Substitutions in a nanobody against a DUF4123 domain-containing protein from Vibrio scophthalmi

The target is a DUF4123 domain-containing protein from Vibrio scophthalmi, in the form of this chain: MKNDPAYLLVLDALRVPEAKQICGQESIEYSLLYSNTDWAAQLANSPICIKLSLHDAVHLKWVTEKVWASSGVIFEYENQVERERALGILPRNITIMGEDDRMLFLRFYSPKTLIDLAEHAEQDPIDYLLGHATTIHISPLYWDSCGFERINKTASNRFVEQCLFPTSLIEALMQ
The starting binder is a nanobody, numbered sequentially from its first residue: DVQLVESGGGLVQPGGSLRLSCAASESISSSDVMAWYRQGPGEQRELVAVILPGGQTHYADSVKGRFTISRDNAKNMVYLLMSNLRPEDTAVYYCNRIYRPPWGQGTQVTVSS

Computed backbone of the complex, before any changes:
Amino acid sequence: MKNDPAYLLVLDALRVPEAKQICGQESIEYSLLYSNTDWAAQLANSPICIKLSLHDAVHLKWVTEKVWASSGVIFEYENQVERERALGILPRNITIMGEDDRMLFLRFYSPKTLIDLAEHAEQDPIDYLLGHATTIHISPLYWDSCGFERINKTASNRFVEQCLFPTSLIEALMQ
Amino acid sequence: DVQLVESGGGLVQPGGSLRLSCAASESISSSDVMAWYRQGPGEQRELVAVILPGGQTHYADSVKGRFTISRDNAKNMVYLLMSNLRPEDTAVYYCNRIYRPPWGQGTQVTVSS
């Protein structure tokens, strides 16, 4: 348990508005991504970060239902301690800075974004967005149609504190 | 890496039954999510059944009531019991650990009169 992998489902609650209710009914802990950030005025529109156990009802929905599957991704951590550390830094992914001084609002919890990263990004942008995570997974419902399952950290225990994203990557992510 | 080997496929008449087996080369953790997929001729791979660590299962609408997924963690085995088979169930069936590589080679199921 303490040494088992831990999971965080980052989910667009606007696309799946029933998610918060299900979490409440099932006593599943979640936090709001925008809480205590510059985005707090938009808290009603915030994605949620669900502390996921793989037997949870919301996990089954994410694996099996189309709208849930396209509305979020799962961050995997080596253990619960790393997941707790990650919750403090995950909001940094909301906006990224390019080498050309552009700031991009990033839907990093979208499967499309992960596909674009896998196709275009080098080591530092990948490891920056993973933070403390070892892996980010997209839903198995989309693996065949997307040709893509997950992004792994590029090197064990690597943590990138700051990253300016290459212009070509910013342009790929904007399309 | 854990290798997954599917077996138990074959040719069967409509209405028949088959039991597919998935043998893992190493221990499957009780916390692993296991699933069966299938891919018919010219089709994309479809999730057929999934079993969560706590034993909760889910089935595609097309197979609900006819297929049963189960697991035996002590034997490193996952099963798919298929009954009342139909021609549209014809496919290569794959076992998969959802959050871990790799895919198995698959086992062919053909339902034909």
The structures and the effects of every substitution were computed from models of the interface; none of it was measured in an experiment.

The first variant combined S31A in CDR1 with I98V and P101E in CDR3. In the starting design, S31 made only slight contact with the target's L54. I98 lay against the target's P140 and W143, and its backbone hydrogen-bonded to R150, while P101 just reached R150. With the three substitutions in place, predicted binding to the target dropped, and the starting design remained the template. V98 kept W143 but lost P140 and the backbone hydrogen bond. E101 formed a salt bridge with the target's R150, yet it also sat near E149, which carries the same negative charge. The shorter side chain at 98 and the mixed charge environment at 101 may both have contributed, but the three changes came together and cannot be separated here.

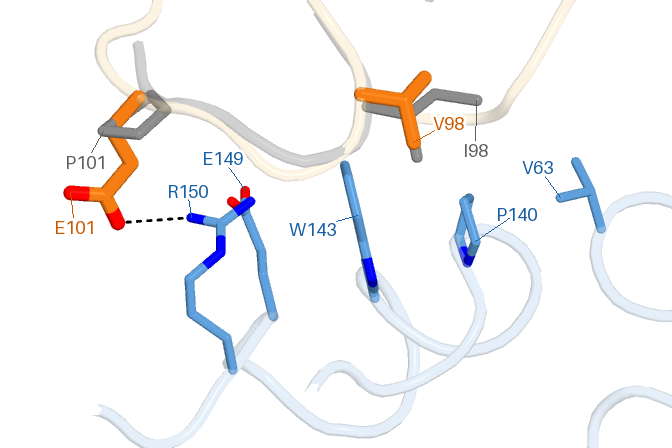
I98V and P101E, with the old side chains in gray, the new ones in orange and the target's V63, P140, W143, E149 and R150 in blue. In every panel, a dashed line is a polar contact in that particular model; a bond that most other predictions lack is treated as absent in the text.

The next variant changed a single CDR3 residue, Y99E. In the template, Y99 reached more of the target than any other binder residue: it packed against L54, H59, W62, I74 and H137 and hydrogen-bonded to H59. With Y99E in place, the binder appeared in the model to fall far short of the template, which was kept. The model did not settle on a reliable placement for this variant, so there are no new contacts to interpret. A plausible reason is that a small, charged side chain cannot replace a large aromatic one among so many partners.

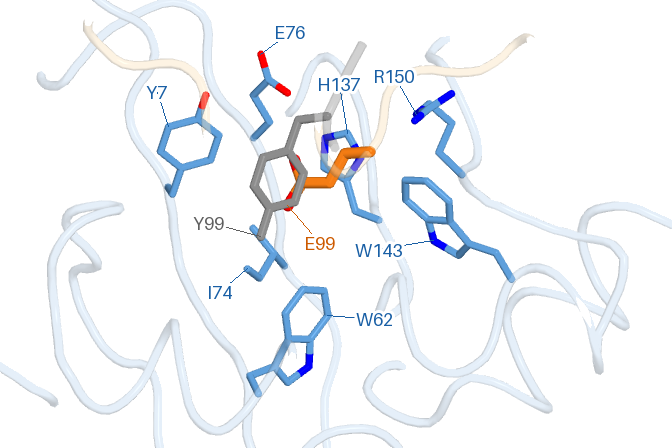
Y99E laid onto the earlier design's pose, with the target's Y7, W62, I74, E76, H137, W143 and R150.

P53G came next, in CDR2. P53 packed against the target's L54, one nonpolar side chain against another. Putting glycine there loosened the predicted grip on the target, and the template stayed as it was. G53 no longer packed against L54 and made only slight contact with the neighboring H55. Glycine has no side chain to offer a hydrophobic neighbor, which probably accounts for the loss.

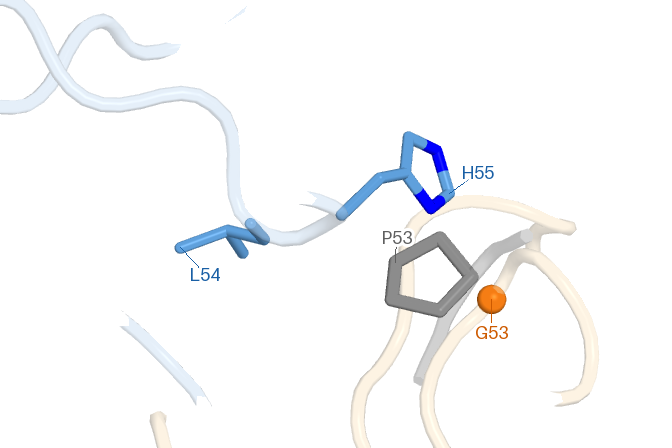
P53G, with the target's L54 and H55.

Position 99 was then revisited with the opposite charge, Y99R. The tyrosine being replaced still had its packing against L54, H59, W62, I74 and H137 and its hydrogen bond to H59. After Y99R, the binder was predicted to bind much more loosely, and the substitution was not carried forward. Again the model gave no trustworthy placement, so the contacts cannot explain the result directly. Since both a negative and a positive side chain fared badly here, the likelier problem is the loss of the tyrosine itself and not the sign of the charge.

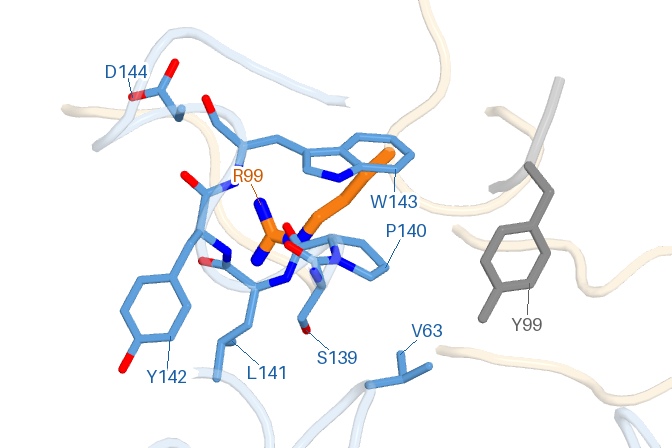
Y99R laid onto the earlier design's pose, with the target's V63, S139, P140, L141, Y142, W143 and D144.

The following variant was N96R, at the start of CDR3. N96 did little in the template, making only slight contact with the target's W143. The predicted outcome of N96R for engagement of the target was a plain improvement, and R96 was carried into the template. The arginine packed against W143 and formed a salt bridge with the target's E149, although it also lay near R150, which has the same positive charge. The gain probably reflects the longer side chain and its pairing with E149, which would have to outweigh the repulsion from R150.

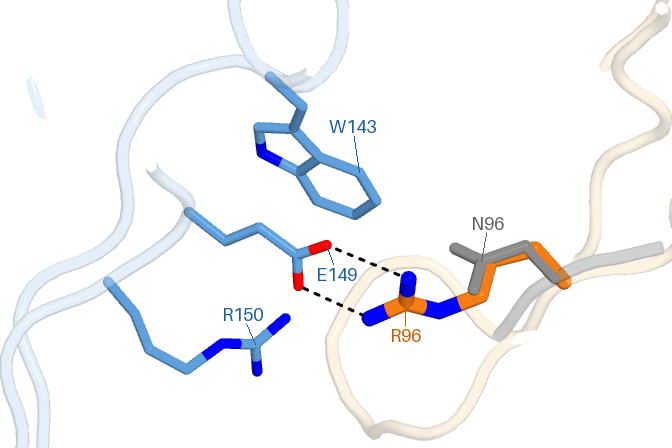
N96R, with the target's W143, E149 and R150.

On this new template, Y99L was tried. Y99 now packed against the target's L54, H59, W62 and H137 and kept its hydrogen bond to H59. By the model's estimate, binding dropped, and Y99 was retained. L99 still packed against L54, W62 and H137 and added Y7, but the contacts with H59 were gone. Other parts of the interface shifted as well: P53 moved from L54 to H55, Q56 lost a hydrogen bond to the backbone of H55, and I98 lost W143, while V50 gained L60 and R100 gained a hydrogen bond to Y7. Leucine is nonpolar and can fill some of the space, but it cannot make tyrosine's hydrogen bond, which may be part of the cost.

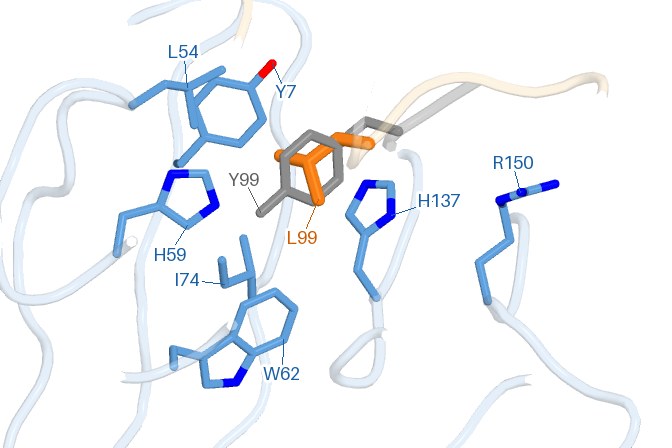
Y99L, with the target's Y7, L54, H59, W62, I74, H137 and R150.

Three substitutions were then made together: S29T in CDR1, T57I in CDR2 and I98L in CDR3. S29 had no steady contact with the target, T57 made slight contact with L60, and I98 packed against P140 and W143. With all three in place, the binder appeared in the model to outbind the template, and the whole set was carried forward. T29 still had no steady contact, and I57 lost the slight one its predecessor had. L98 kept P140 and W143 and added the target's V63. That extra nonpolar contact is the most visible change, but the set was not taken apart, so the credit cannot be assigned.

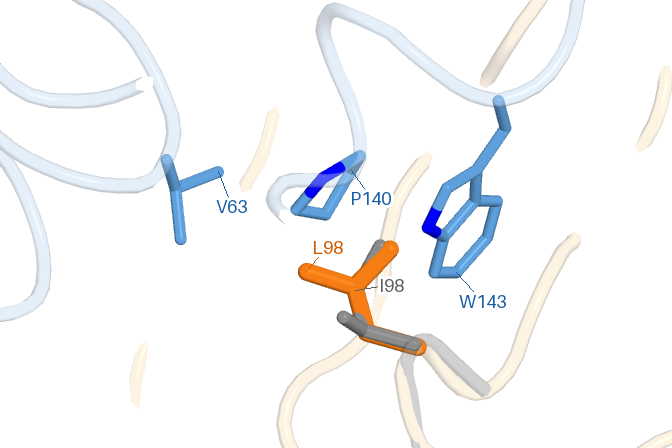
I98L, with the target's V63, P140 and W143.

The next variant altered three neighboring residues in CDR3: Y99W, R100Y and P101M. Y99 held its packing against L54, H59, W62 and H137 and its hydrogen bond to H59. R100 formed a salt bridge with the target's E76, and P101 packed against R150. Grafting these changes onto the template greatly weakened its predicted grip on the target, and none was kept. No dependable pose emerged. R100Y removed the positive charge that paired with E76, a likely cost, but the variant does not show how tryptophan would do at 99 by itself.

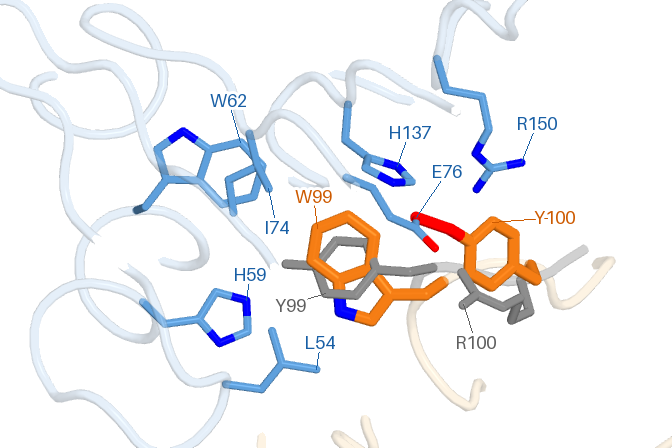
Y99W and R100Y, with the target's L54, H59, W62, I74, E76, H137 and R150.

P101 was then changed alone, as P101G. In the template this proline packed against the target's R150. After the substitution, the binder was predicted to bind about as before, and the template kept its proline. G101 made only slight contact with R150, as expected of a residue without a side chain. The packing from P101 therefore seems to contribute little.

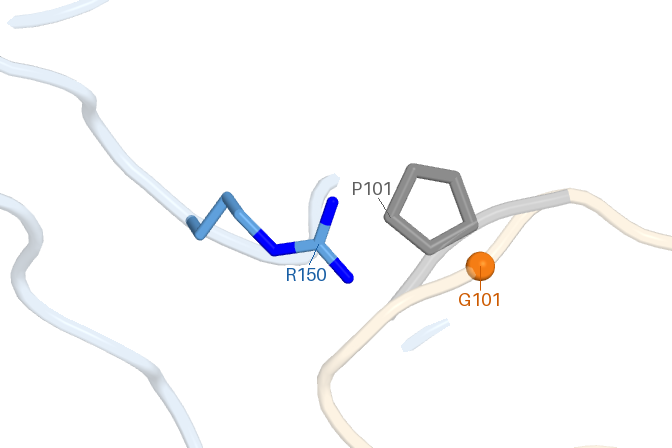
P101G, with the target's R150.

G55D, in CDR2, was tested next. G55 had no steady contact with the target. The predicted outcome for engagement was essentially no change, and G55 was retained. D55 found no steady partner either, which fits the flat result: a new charge with nothing nearby to pair with or oppose has little to act on.

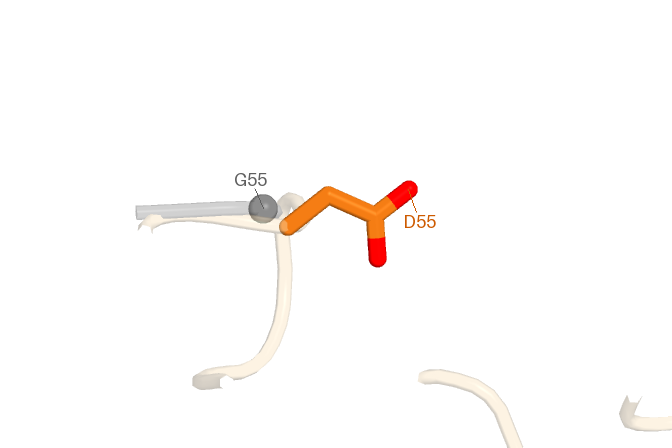
G55D, with no target residue close enough to be drawn.

Another triple variant followed: G54D in CDR2, with R96N and Y99N in CDR3. The binder's G54 had no steady contact. R96 packed against the target's W143 and paired with E149, and Y99 held its usual group of L54, H59, W62 and H137. Predicted binding dropped sharply, and the template was unchanged. The model again offered no reliable pose. Two contact-rich side chains were cut down to small, uncharged asparagine at once, so a large loss is unsurprising, though the share due to each change is unknown.

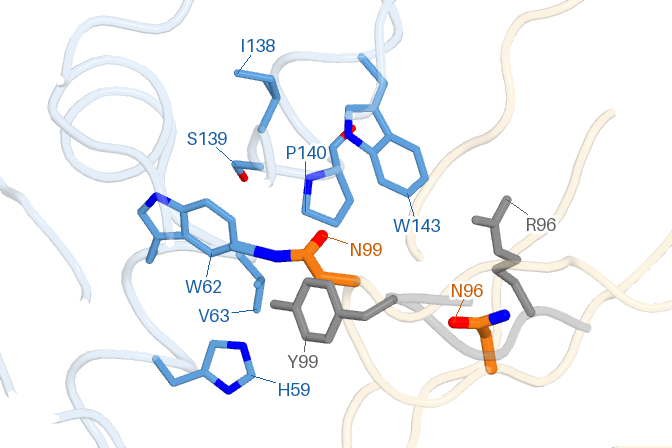
Y99N and R96N, with the target's H59, W62, V63, I138, S139, P140 and W143.

Y99T then put a small polar residue at position 99, in place of the tyrosine that packed against L54, H59, W62 and H137 and hydrogen-bonded to H59. With threonine there, the binder appeared in the model to underperform the template by a wide margin, and Y99 stayed. All the side-chain packing at 99 disappeared, leaving only a hydrogen bond from the T99 backbone to the target's R150. P53 picked up H55, which evidently did not compensate. Threonine keeps a hydroxyl group but lacks the aromatic ring, suggesting that polarity without bulk is not enough.

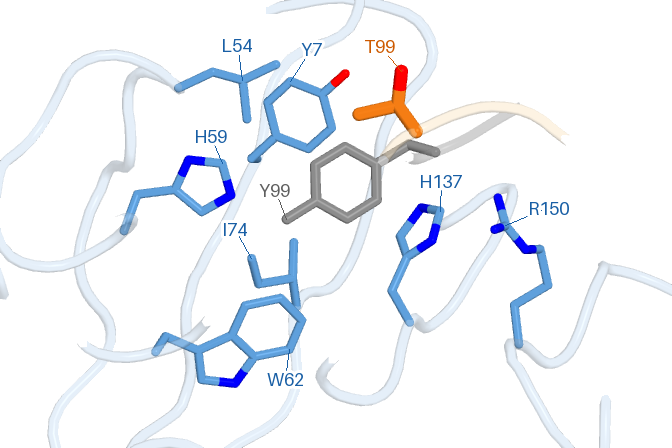
Y99T, with the target's Y7, L54, H59, W62, I74, H137 and R150.

In CDR2, Q56I replaced a polar side chain with a nonpolar one. Q56 packed against the target's H55 and its side chain hydrogen-bonded to the H55 backbone. The substitution improved the predicted grip on the target, and I56 entered the template. I56 kept the packing against H55 but gave up the hydrogen bond, and Y99 no longer packed against L54. The listed contacts do not explain the gain; a nonpolar side chain may simply pay less to leave water.

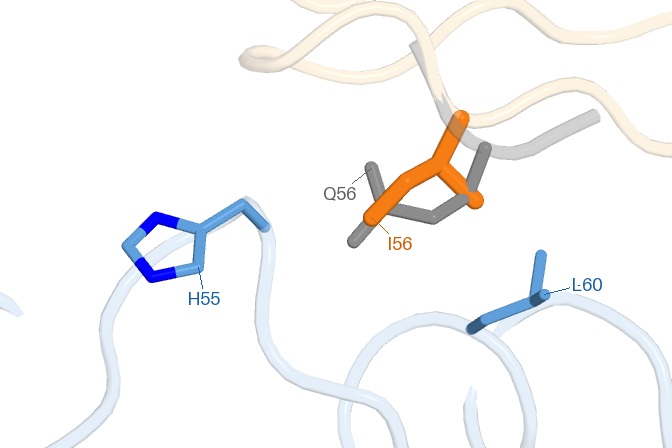
Q56I, with the target's H55 and L60.

V50S, L98V and Y99L were then combined. V50, in CDR2, made slight contact with the target's L60. L98 packed against V63, P140 and W143. Y99 packed against H59, W62 and H137, with a hydrogen bond to H59 and another from its backbone to R150. After these changes, the binder was predicted to bind far more loosely, and the template was kept. There was no reliable pose to examine. All three side chains became smaller or lost aromatic character, but their effects cannot be told apart here.

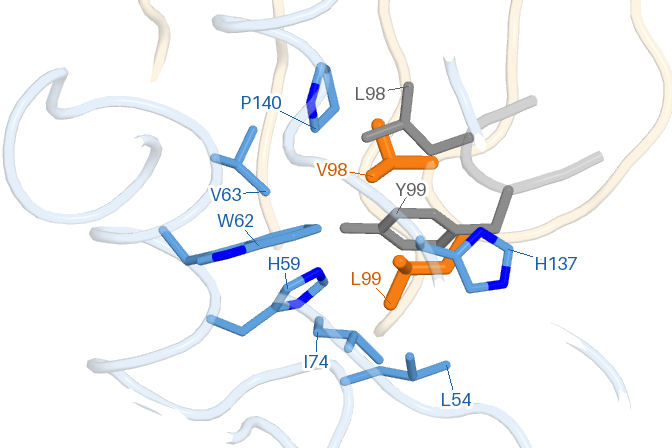
Y99L and L98V, with the target's L54, H59, W62, V63, I74, H137 and P140.

L98V was also made alone, replacing the leucine that packed against V63, P140 and W143. The predicted outcome for engagement of the target was a loss, and L98 was retained. V98 held on to W143 only, while Y99 regained L54. Valine is shorter than leucine, which probably explains the lost neighbors, and the regained contact did not make up for them.

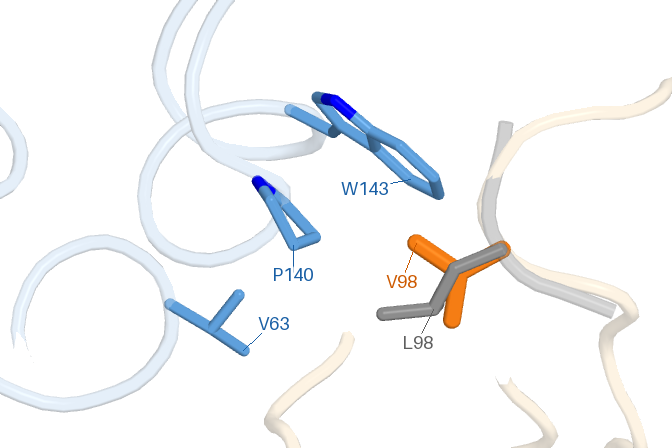
L98V, with the target's V63, P140 and W143.

The best design overall was therefore the template carrying S29T, Q56I, T57I, N96R and I98L, which was predicted to bind far better than the starting nanobody: DVQLVESGGGLVQPGGSLRLSCAASESITSSDVMAWYRQGPGEQRELVAVILPGGIIHYADSVKGRFTISRDNAKNMVYLLMSNLRPEDTAVYYCRRLYRPPWGQGTQVTVSS

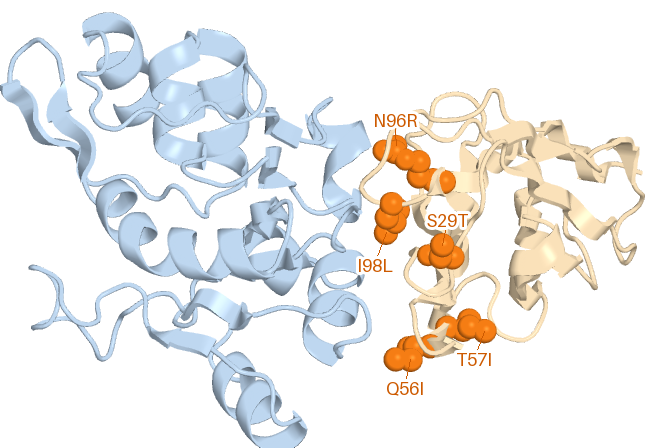
The whole final complex, with the target in pale blue, the binder in pale orange and the side chains that differ from the start as orange spheres.

For this target, the predictions favor a binder built around CDR3. Position 99 wants tyrosine, which meets H59, W62 and H137: glutamate, arginine and threonine each cost a great deal alone, and leucine cost less but still lost. Tryptophan and asparagine were tried there only alongside other changes, so their own effects remain open. Position 98 wants a nonpolar side chain long enough to reach V63, P140 and W143; leucine served well, and valine alone was worse. At position 96, arginine is favored over asparagine, with E149 as its partner. Keeping R100 opposite E76 looks sensible, though it was never changed alone.

CDR2 plays a supporting part. Position 53 favors proline over glycine against L54, and position 56 favors isoleucine over glutamine beside H55. Positions 55 and 101 appear tolerant of the single changes tried, G55D and P101G, so they are poor places to look for large gains. The main things to avoid are trading the tyrosine at 99 for a charged or small side chain and trimming the nonpolar residues that face L54 and the V63, P140 and W143 group.